# Fitting a Nanobody Loop to a START Domain

A phenylalanine on a strand of the target lies at the center of this binding site, with a short helix to one side and hydrophobic loop residues to the other. The target is a START domain-containing protein from the nematode Acrobeloides nanus, possibly a single domain of it, and the binder is a nanobody.

Target sequence: MNSVDIYGVTDTISSDSQYQNALKTAFNAFKEAMEIFNDPKFESKEDWKKEAQSEGATVHSKYFDYGKSYGELQVRWDDMFREDWEDVNHISDWNNNIAFAKIVHQITPNFDIVNYANNDVMVVKGRDFVVARLKRTVNGSGYIVAKSIDLPELPEIQNFVRGWIHLGAGRFAPHPTKPNVTIIDYIMCIDLKGYIPKMLVNTVMAKLVLKDYEQNKLHFEKKGVKK

Starting nanobody: QVQLVESGGGLVQAGGSLRLACIASGRSISDFIMAWFRQAPGKEREFVAAISRSGGTTYYGESVKGRFTISRDNAKNTVYLQMNRLKPEDTAVYFCAALEASSKVVELTHLYDFWGQGTQVTVSS

Structure prediction before any mutation:
């Protein structure tokens, strides 16, 4: 697969590109994310179990595999969407959950490969991920979708456990009635790998999600509200 | 973009000292975390030292801690590695590298965008 069309926007790579499987992986992840976001039960939360909340954010799960979060942030959706796509290399300056983040290959304007890592959480050693990402703007909302790939030039890294993201997706939408407020919805299906008792996985994930929301709130509400 | 050229390598007896310099051109090193790596024959590239963009934080590999000192002079666009009490095990090609990103982890080679061609350091017993 060397070309994908998503909502009338095309990403094309060379027919002999080593990234054909990465593009296929990201495209399939994008389709799955859109099916979940567009399901009426995503908004109603039918079949989703509430796992945690903070001021301004909630976290839910479905089965033992999928999580989702909802948050509201005092920032324009398009400013947040643009920064989350473009400024990966500086995220660890302001996000205390992130040990490092790097765009490994920028392949098209809407398709790249990223390597990023979180810090240790409690007794759980930090994980790194190598992901293929796709972005789109659809009906006035921004979407970034990511899925893990194998990239032979980035073998496992000392001091991190290589995790696996089956699906990671963010929807950046304008609040329907509040000006300059973003509704951010995340979907996550992540295998942290390594030795972690099953009963701790949900606790680790919920802490990561809520802490990530607070770091985003501090950053975007301080930086991005003035244009 | 930025080009990095190392100098100061050579042959030195065990217990001796050398000072390496990495001179950058094309861009200011103030934009980068700067680091030294080394590679002995038949071995993988090893982290030696790194210094933050401001120079306020330095990092060292365990095998060189207490013996080597990294510093930067942004006005001269130069990074230095002072190597004291050299051992035969320090024999390697030393590479200067630049990272154009924030990171709390500095020892990972794939994070570094720009590399010099290296300078040989040989420590005789």
């Amino acid at each position: 697969m060397n070309s994908v069309d998503i909502y009338g926007v095309t990403d094309t790579i060379s027919s002999d590109s080593q990234y054909q499987n990465a593009l296929k992986t990201a495209f399939n992840a994008f389709k799955e994310a859109m099916e979940i976001f567009n399901d009426p039960k995503f908004e109603s939360k039918e079949d989703w179990k509430k796992e945690a909340q903070s001021e301004g954010a909630t976290v839910h799960s479905k089965y033992f595999d999928y999580g989702k979060s909802y948050g509201e942030l005092q920032v324009r959706w398009d400013d947040m969407f643009r920064e989350d796509w473009e400024d990966v290399n500086h995220i660890s300056d302001w996000n205390n959950n992130i040990a490092f983040a790097k765009i490994v290959h920028q392949i098209t304007p809407n398709f790249d490969i990223v390597n990023y890592a979180n810090n240790d959480v409690m007794v759980v050693k930090g994980r790194d991920f190598v992901v293929a990402r796709l972005k789109r703007t659809v009906n006035g909302s921004g979407y970034i979708v990511a899925k893990s790939i194998d990239l032979p030039e980035l073998p496992e890294i000392q001091n991190f456990v290589r995790g696996w993201i089956h699906l990671g997706a963010g929807r950046f939408a304008p609040h329907p009635t509040k000006p300059n407020v973003t509704i951010i919805d995340y979907i996550m299906c992540i295998d942290l790998k390594g030795y972690i008792p099953k009963m701790l996985v949900n606790t680790v994930m919920a802490k990561l999600v809520l802490k990530d929301y607070e770091q985003n709130k501090l950053h975007f509400e301080k930086k991005g509200v003035k244009k | 973009q930025v080009q990095l050229v190392e100098s100061g390598g050579g042959l030195v007896q065990a217990g001796g000292s050398l000072r390496l310099a990495c001179i950058a051109s094309g861009r200011s090193i103030s934009d980068f975390i700067m680091a030294w790596f080394r590679q002995a024959p038949g071995k993988e590239r090893e982290f030696v030292a790194a210094i933050s963009r401001s120079g306020g934080t330095t990092y060292y590999g365990e095998s060189v801690k207490g013996r080597f000192t990294i510093s930067r002079d942004n006005a001269k666009n130069t990074v230095y590695l002072q190597m004291n009490r050299l051992k035969p095990e320090d024999t390697a090609v030393y590479f200067c590298a630049a990272l154009e990103a924030s990171s709390k982890v500095v020892e990972l080679t794939h994070l570094y965008d720009f590399w010099g061609q290296g300078t040989q350091v040989t420590v005789s017993s």

Every complex here is a computed model, and every outcome a prediction rather than a measurement. Numbering runs sequentially along each chain, not by an antibody scheme.

The starting nanobody engages mainly through CDR3, its third binding loop, whose Val105, Leu108 and Leu111 gather around target Phe100. Each variant makes one or more swaps in the running best, which is initially this nanobody.

## The hydrophobic patch and the helix

The first variant carries Leu108Gly, replacing a leucine that rests against target Phe100 and Ile157. Predicted binding is greatly reduced, and no reliable pose emerges. Glycine probably both uncovers the hydrophobic patch and loosens the loop, so the leucine stays.

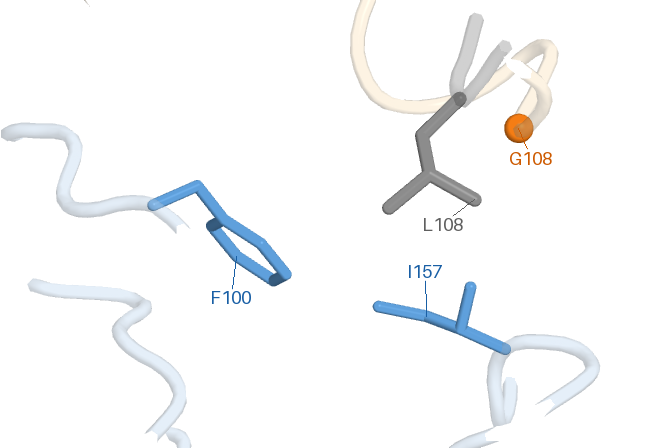
Leu108Gly beside target Phe100 and Ile157, with the old side chain in gray, the new in orange and the target in blue. The close-ups each come from a single predicted structure, whose polar contacts are dashed; some don't hold up in repeat predictions, and the text doesn't count them.

The next variant combines Arg53Met, Glu100Asp, Ser102Tyr and Leu111Phe. Binder Arg53, in CDR2, forms a salt bridge with target Asp93, and Glu100 grazes target Asn89 and Lys102. Binder Ser102 hydrogen-bonds to target Asn89, Ser92 and Asp93, while Leu111 lies against target Phe100.

Predicted binding is improved, and this variant becomes the running best. The pose shifts, and binder Met53 has no lasting contact. Binder Asp100 meets target His90, the Tyr102 backbone bonds to target Ser92 and Asp93, and Phe111 spans target Phe100 and Lys102, its backbone bonding to the lysine. The broader ring at 111 plausibly helps, although this variant alone cannot divide the credit.

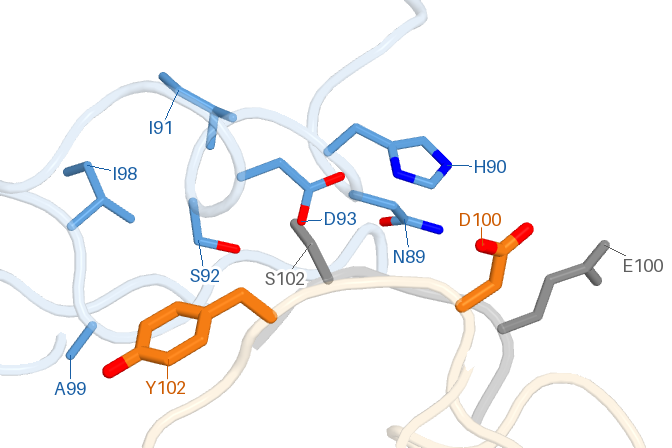
Ser102Tyr and Glu100Asp near target Asn89, His90, Ser92 and Asp93.

## The loop along the strand

Ser103Ala removes the hydroxyl from a serine that only brushes target Ala99 and Phe100. The result is a large reduction in predicted binding, without a dependable pose, and the swap is dropped. Such light contacts do not explain the loss; the hydroxyl may support the loop's own shape.

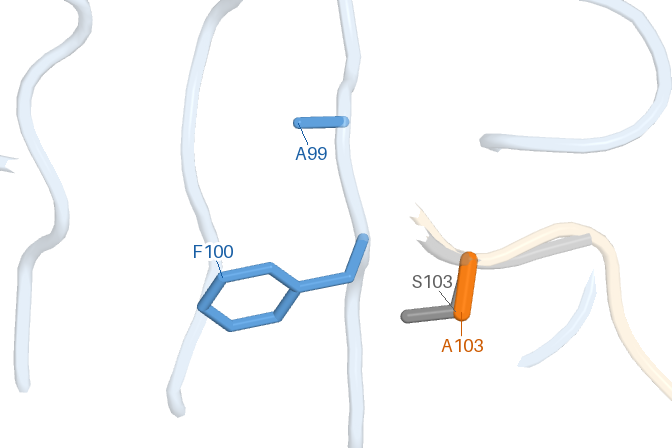
Ser103Ala overlaid on the earlier pose, beside target Ala99 and Phe100.

Another variant joins Ser103Ala to Tyr102Val, Lys104Arg and Phe111Val. Binder Tyr102 sits on target Ser92, Lys104 pairs backbone to backbone with target Ala99 and bonds to target Asn119, and Phe111 covers target Phe100 and Lys102. Predicted binding is sharply reduced, and the placement is uncertain. The valines give up aromatic surface, but Ser103Ala could account for the loss by itself.

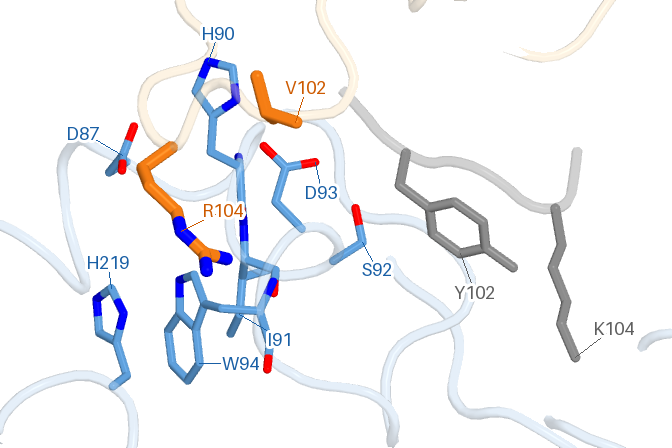
Tyr102Val and Lys104Arg overlaid on the earlier pose, near target His90, Ser92, Asp93 and Trp94.

Val105Asn, Leu108Ile, Phe111Met and Asp113Trp come next. Binder Val105 nestles among target Phe100, Ile157 and Phe160, and Leu108 touches that same isoleucine. Binder Phe111 leans on target Phe100 and Lys102, while Asp113 forms a salt bridge with the lysine. Together the swaps greatly reduce predicted binding and leave no trustworthy pose. A polar amide in a greasy patch and a lost charge pair are both plausible causes.

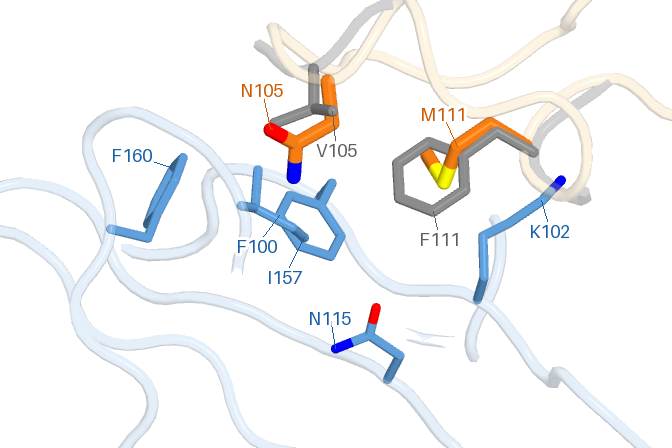
Val105Asn and Phe111Met overlaid on the earlier pose, with target Phe100, Lys102, Ile157 and Phe160.

The following variant carries Leu99Tyr, Ser103Lys, Lys104Tyr and Glu107Leu. Of the old residues, only Lys104 is closely engaged, with target Ala99 and Asn119. Binder Leu99 skims target Lys102, Ser103 target Ala99 and Phe100, and Glu107 target Ile157. Predicted binding is again much reduced, with no clear docking position. Bulkier side chains may distort the loop, but no single swap can be blamed.

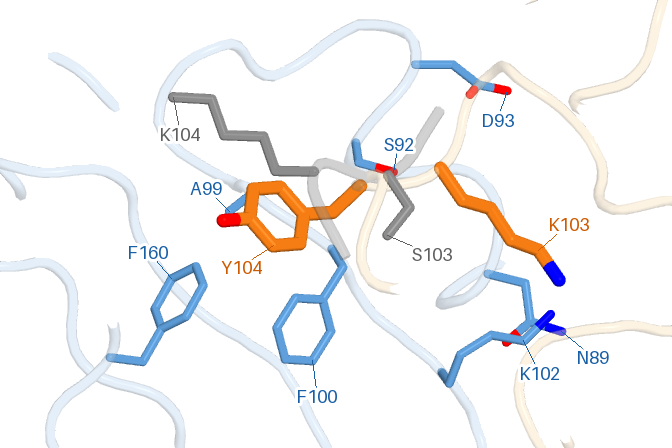
Lys104Tyr and Ser103Lys overlaid on the earlier pose, near target Ser92, Asp93, Ala99 and Phe100.

Asp100Phe, Tyr102Phe, Ser103Gly and Leu108Val alter residues that meet target His90, the helix, the strand (lightly) and Ile157, respectively. This combination strongly reduces predicted binding, and its contacts cannot be assigned reliably. Lost polar groups, a looser backbone or a shorter reach to target Ile157 could each contribute.

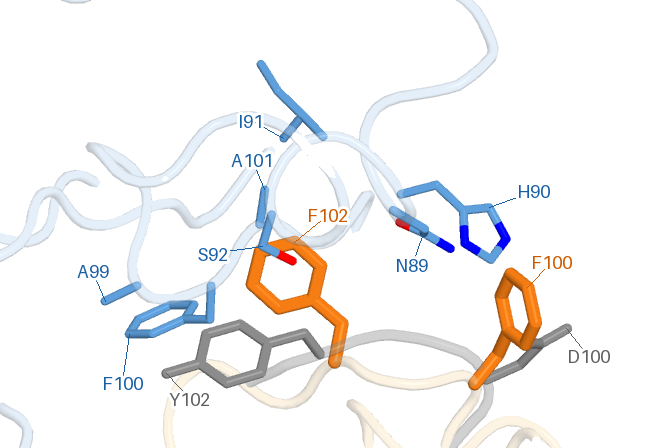
Tyr102Phe and Asp100Phe overlaid on the earlier pose, near target Asn89, His90 and Ser92.

Ser103Gly now appears alone, removing the side chain at the fringe of target Ala99 and Phe100. Predicted binding is greatly reduced, and no convincing pose is found. Since neither alanine nor glycine stands in for serine, a structural role for the hydroxyl seems likely. The second variant remains the running best.

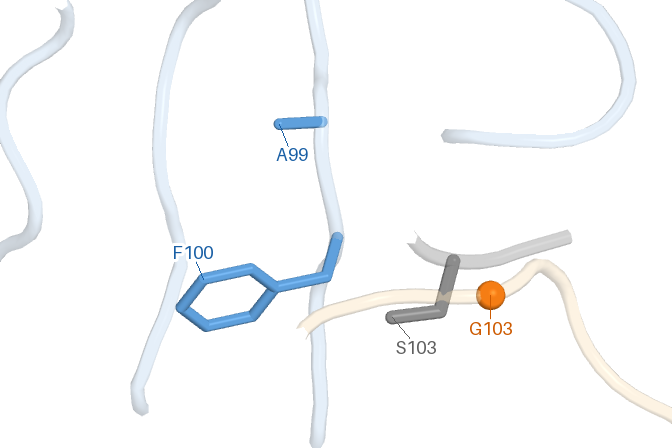
Ser103Gly overlaid on the earlier pose, beside target Ala99 and Phe100.

## The strand lysine and the flanks of the site

Phe111Leu restores the starting residue where the ring covers target Phe100 and Lys102. Predicted binding is reduced, so phenylalanine is kept. Leucine still reaches target Phe100 but loses the lysine, and the pose shifts, bringing binder residues 100 to 102 toward target Asn89. This isolates a benefit of Phe111, probably because its flat ring can lie against both the target's ring and the lysine's hydrocarbon stem.

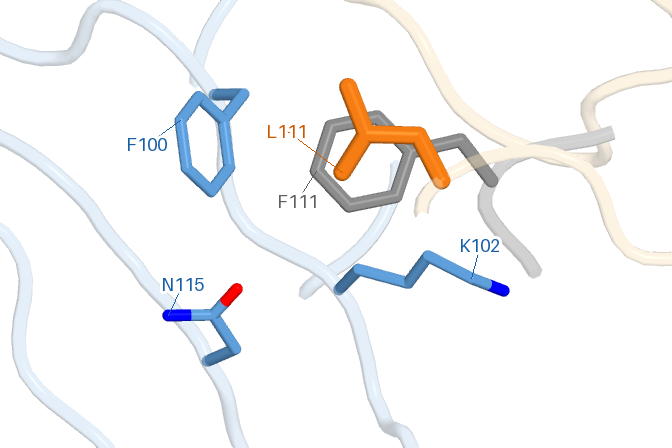
Phe111Leu with target Phe100, Lys102 and Asn115.

Ala101Gly and His110Ile act on opposite flanks. Binder Ala101 lightly touches target Asn89, His90, Ser92 and Asp93, and His110 rests on target Leu154. The pair improves predicted binding and is carried into the running best. Binder Ile110 contacts target Val104 as well as Leu154, Gly101 stays marginal, and Asp100 trades its packing and backbone bond with target His90 for a different hydrogen bond to it. Added hydrophobic contact or backbone freedom could explain the gain.

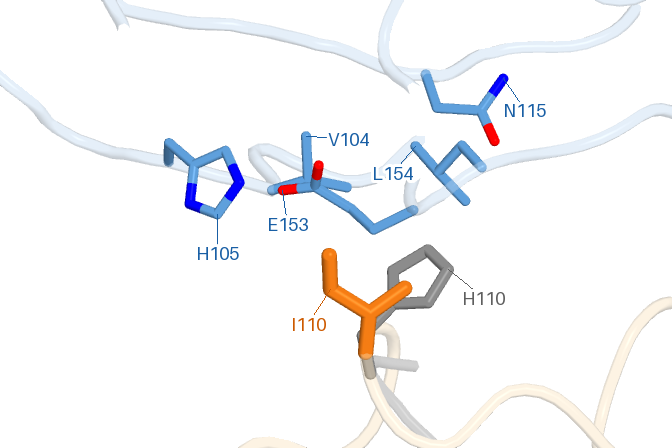
His110Ile among target Val104, Asn115 and Leu154.

Tyr102Ser and Phe111Leu return two positions to their starting residues. The tyrosine lies against target Ser92 and Asp93, and the phenylalanine now against target Phe100, Lys102 and Val104. Predicted binding is greatly reduced, no settled pose appears, and both rings are retained. The loss exceeds that from Phe111Leu alone, suggesting that Tyr102 contributes, although the surrounding loop has also changed since that comparison.

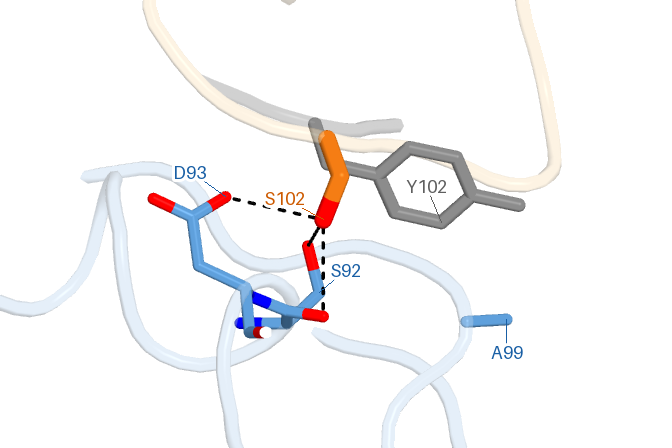
Tyr102Ser beside target Ser92, Asp93 and Ala99.

Ile110Arg puts a long, charged side chain where isoleucine touches target Val104 and Leu154. Predicted binding is improved, giving a new running best. Arginine gives up the valine, keeps the leucine and hydrogen-bonds to target Asn115, while binder Val105 regains contact with target Phe160. A hydrocarbon stem with a polar tip appears to suit this mixed surface.

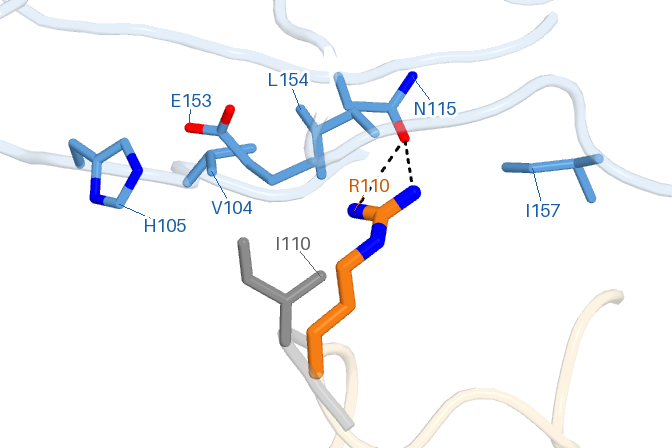
Ile110Arg with target Val104, Asn115, Glu153 and Leu154.

Arg110His brings back the original residue in place of the arginine spanning target Asn115 and Leu154. This reduces predicted binding, and arginine stays. Histidine holds only the leucine. It bonds to target Asn115 in the starting complex, but may be too short to do so in the present pose.

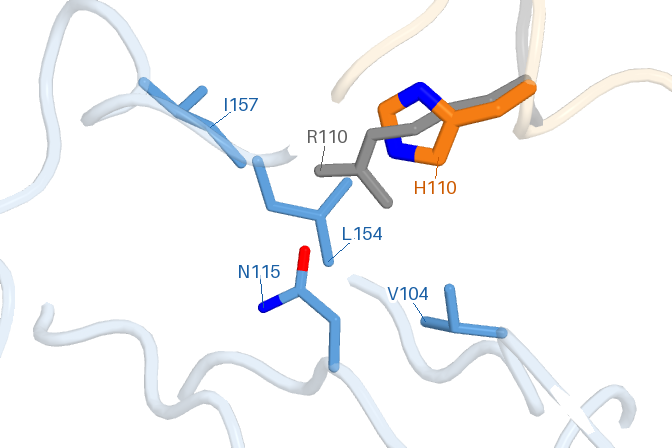
Arg110His with target Val104, Asn115, Leu154 and Ile157.

Gly101Tyr adds a ring where glycine grazes target Asn89, His90 and Asp93. Predicted binding is reduced, and glycine is retained. The tyrosine settles against target Asn89 and His90 and hydrogen-bonds to target Lys102, but binder Phe111 loses its hold on that lysine. The new contacts seem to displace more valuable ones.

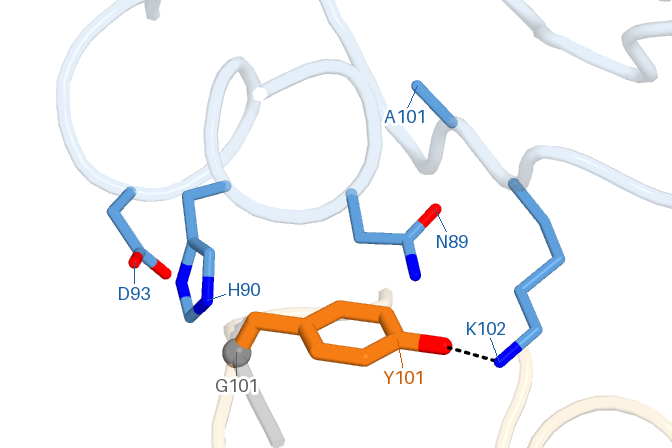
Gly101Tyr near target Asn89, His90, Asp93 and Lys102.

## The whole interface

The best design overall is the variant that introduces Ile110Arg. Relative to the start, it carries Arg53Met, Glu100Asp, Ala101Gly, Ser102Tyr, His110Arg and Leu111Phe. Its predicted binding is greatly improved, although confidence in the modeled interface is only moderate.

Final nanobody: QVQLVESGGGLVQAGGSLRLACIASGRSISDFIMAWFRQAPGKEREFVAAISMSGGTTYYGESVKGRFTISRDNAKNTVYLQMNRLKPEDTAVYFCAALDGYSKVVELTRFYDFWGQGTQVTVSS

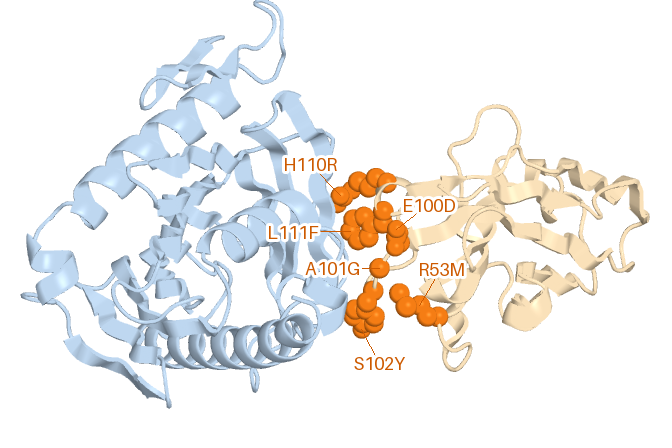
The final complex, with the target in pale blue, the binder in pale orange and side chains that differ from the start as orange spheres.

The predictions favor a CDR3 that covers target Phe100, Ile157 and Phe160 with hydrophobic side chains, here Val105, Leu108 and Phe111. At binder position 111 they prefer an aromatic ring that also reaches target Lys102, and at 110 an arginine that spans target Leu154 and Asn115.

The favored design also sets binder Tyr102 against the helix and Asp100 against target His90, pairs the Lys104 backbone with target Ala99, and matches Asp113 to the charge of target Lys102. None of these binder positions is tested alone, so their side-chain preferences are less certain.

The predictions disfavor stripping the side chain from binder position 108, placing a bulky ring at 101, and removing the hydroxyl of Ser103, which appears to matter despite making little contact with the target.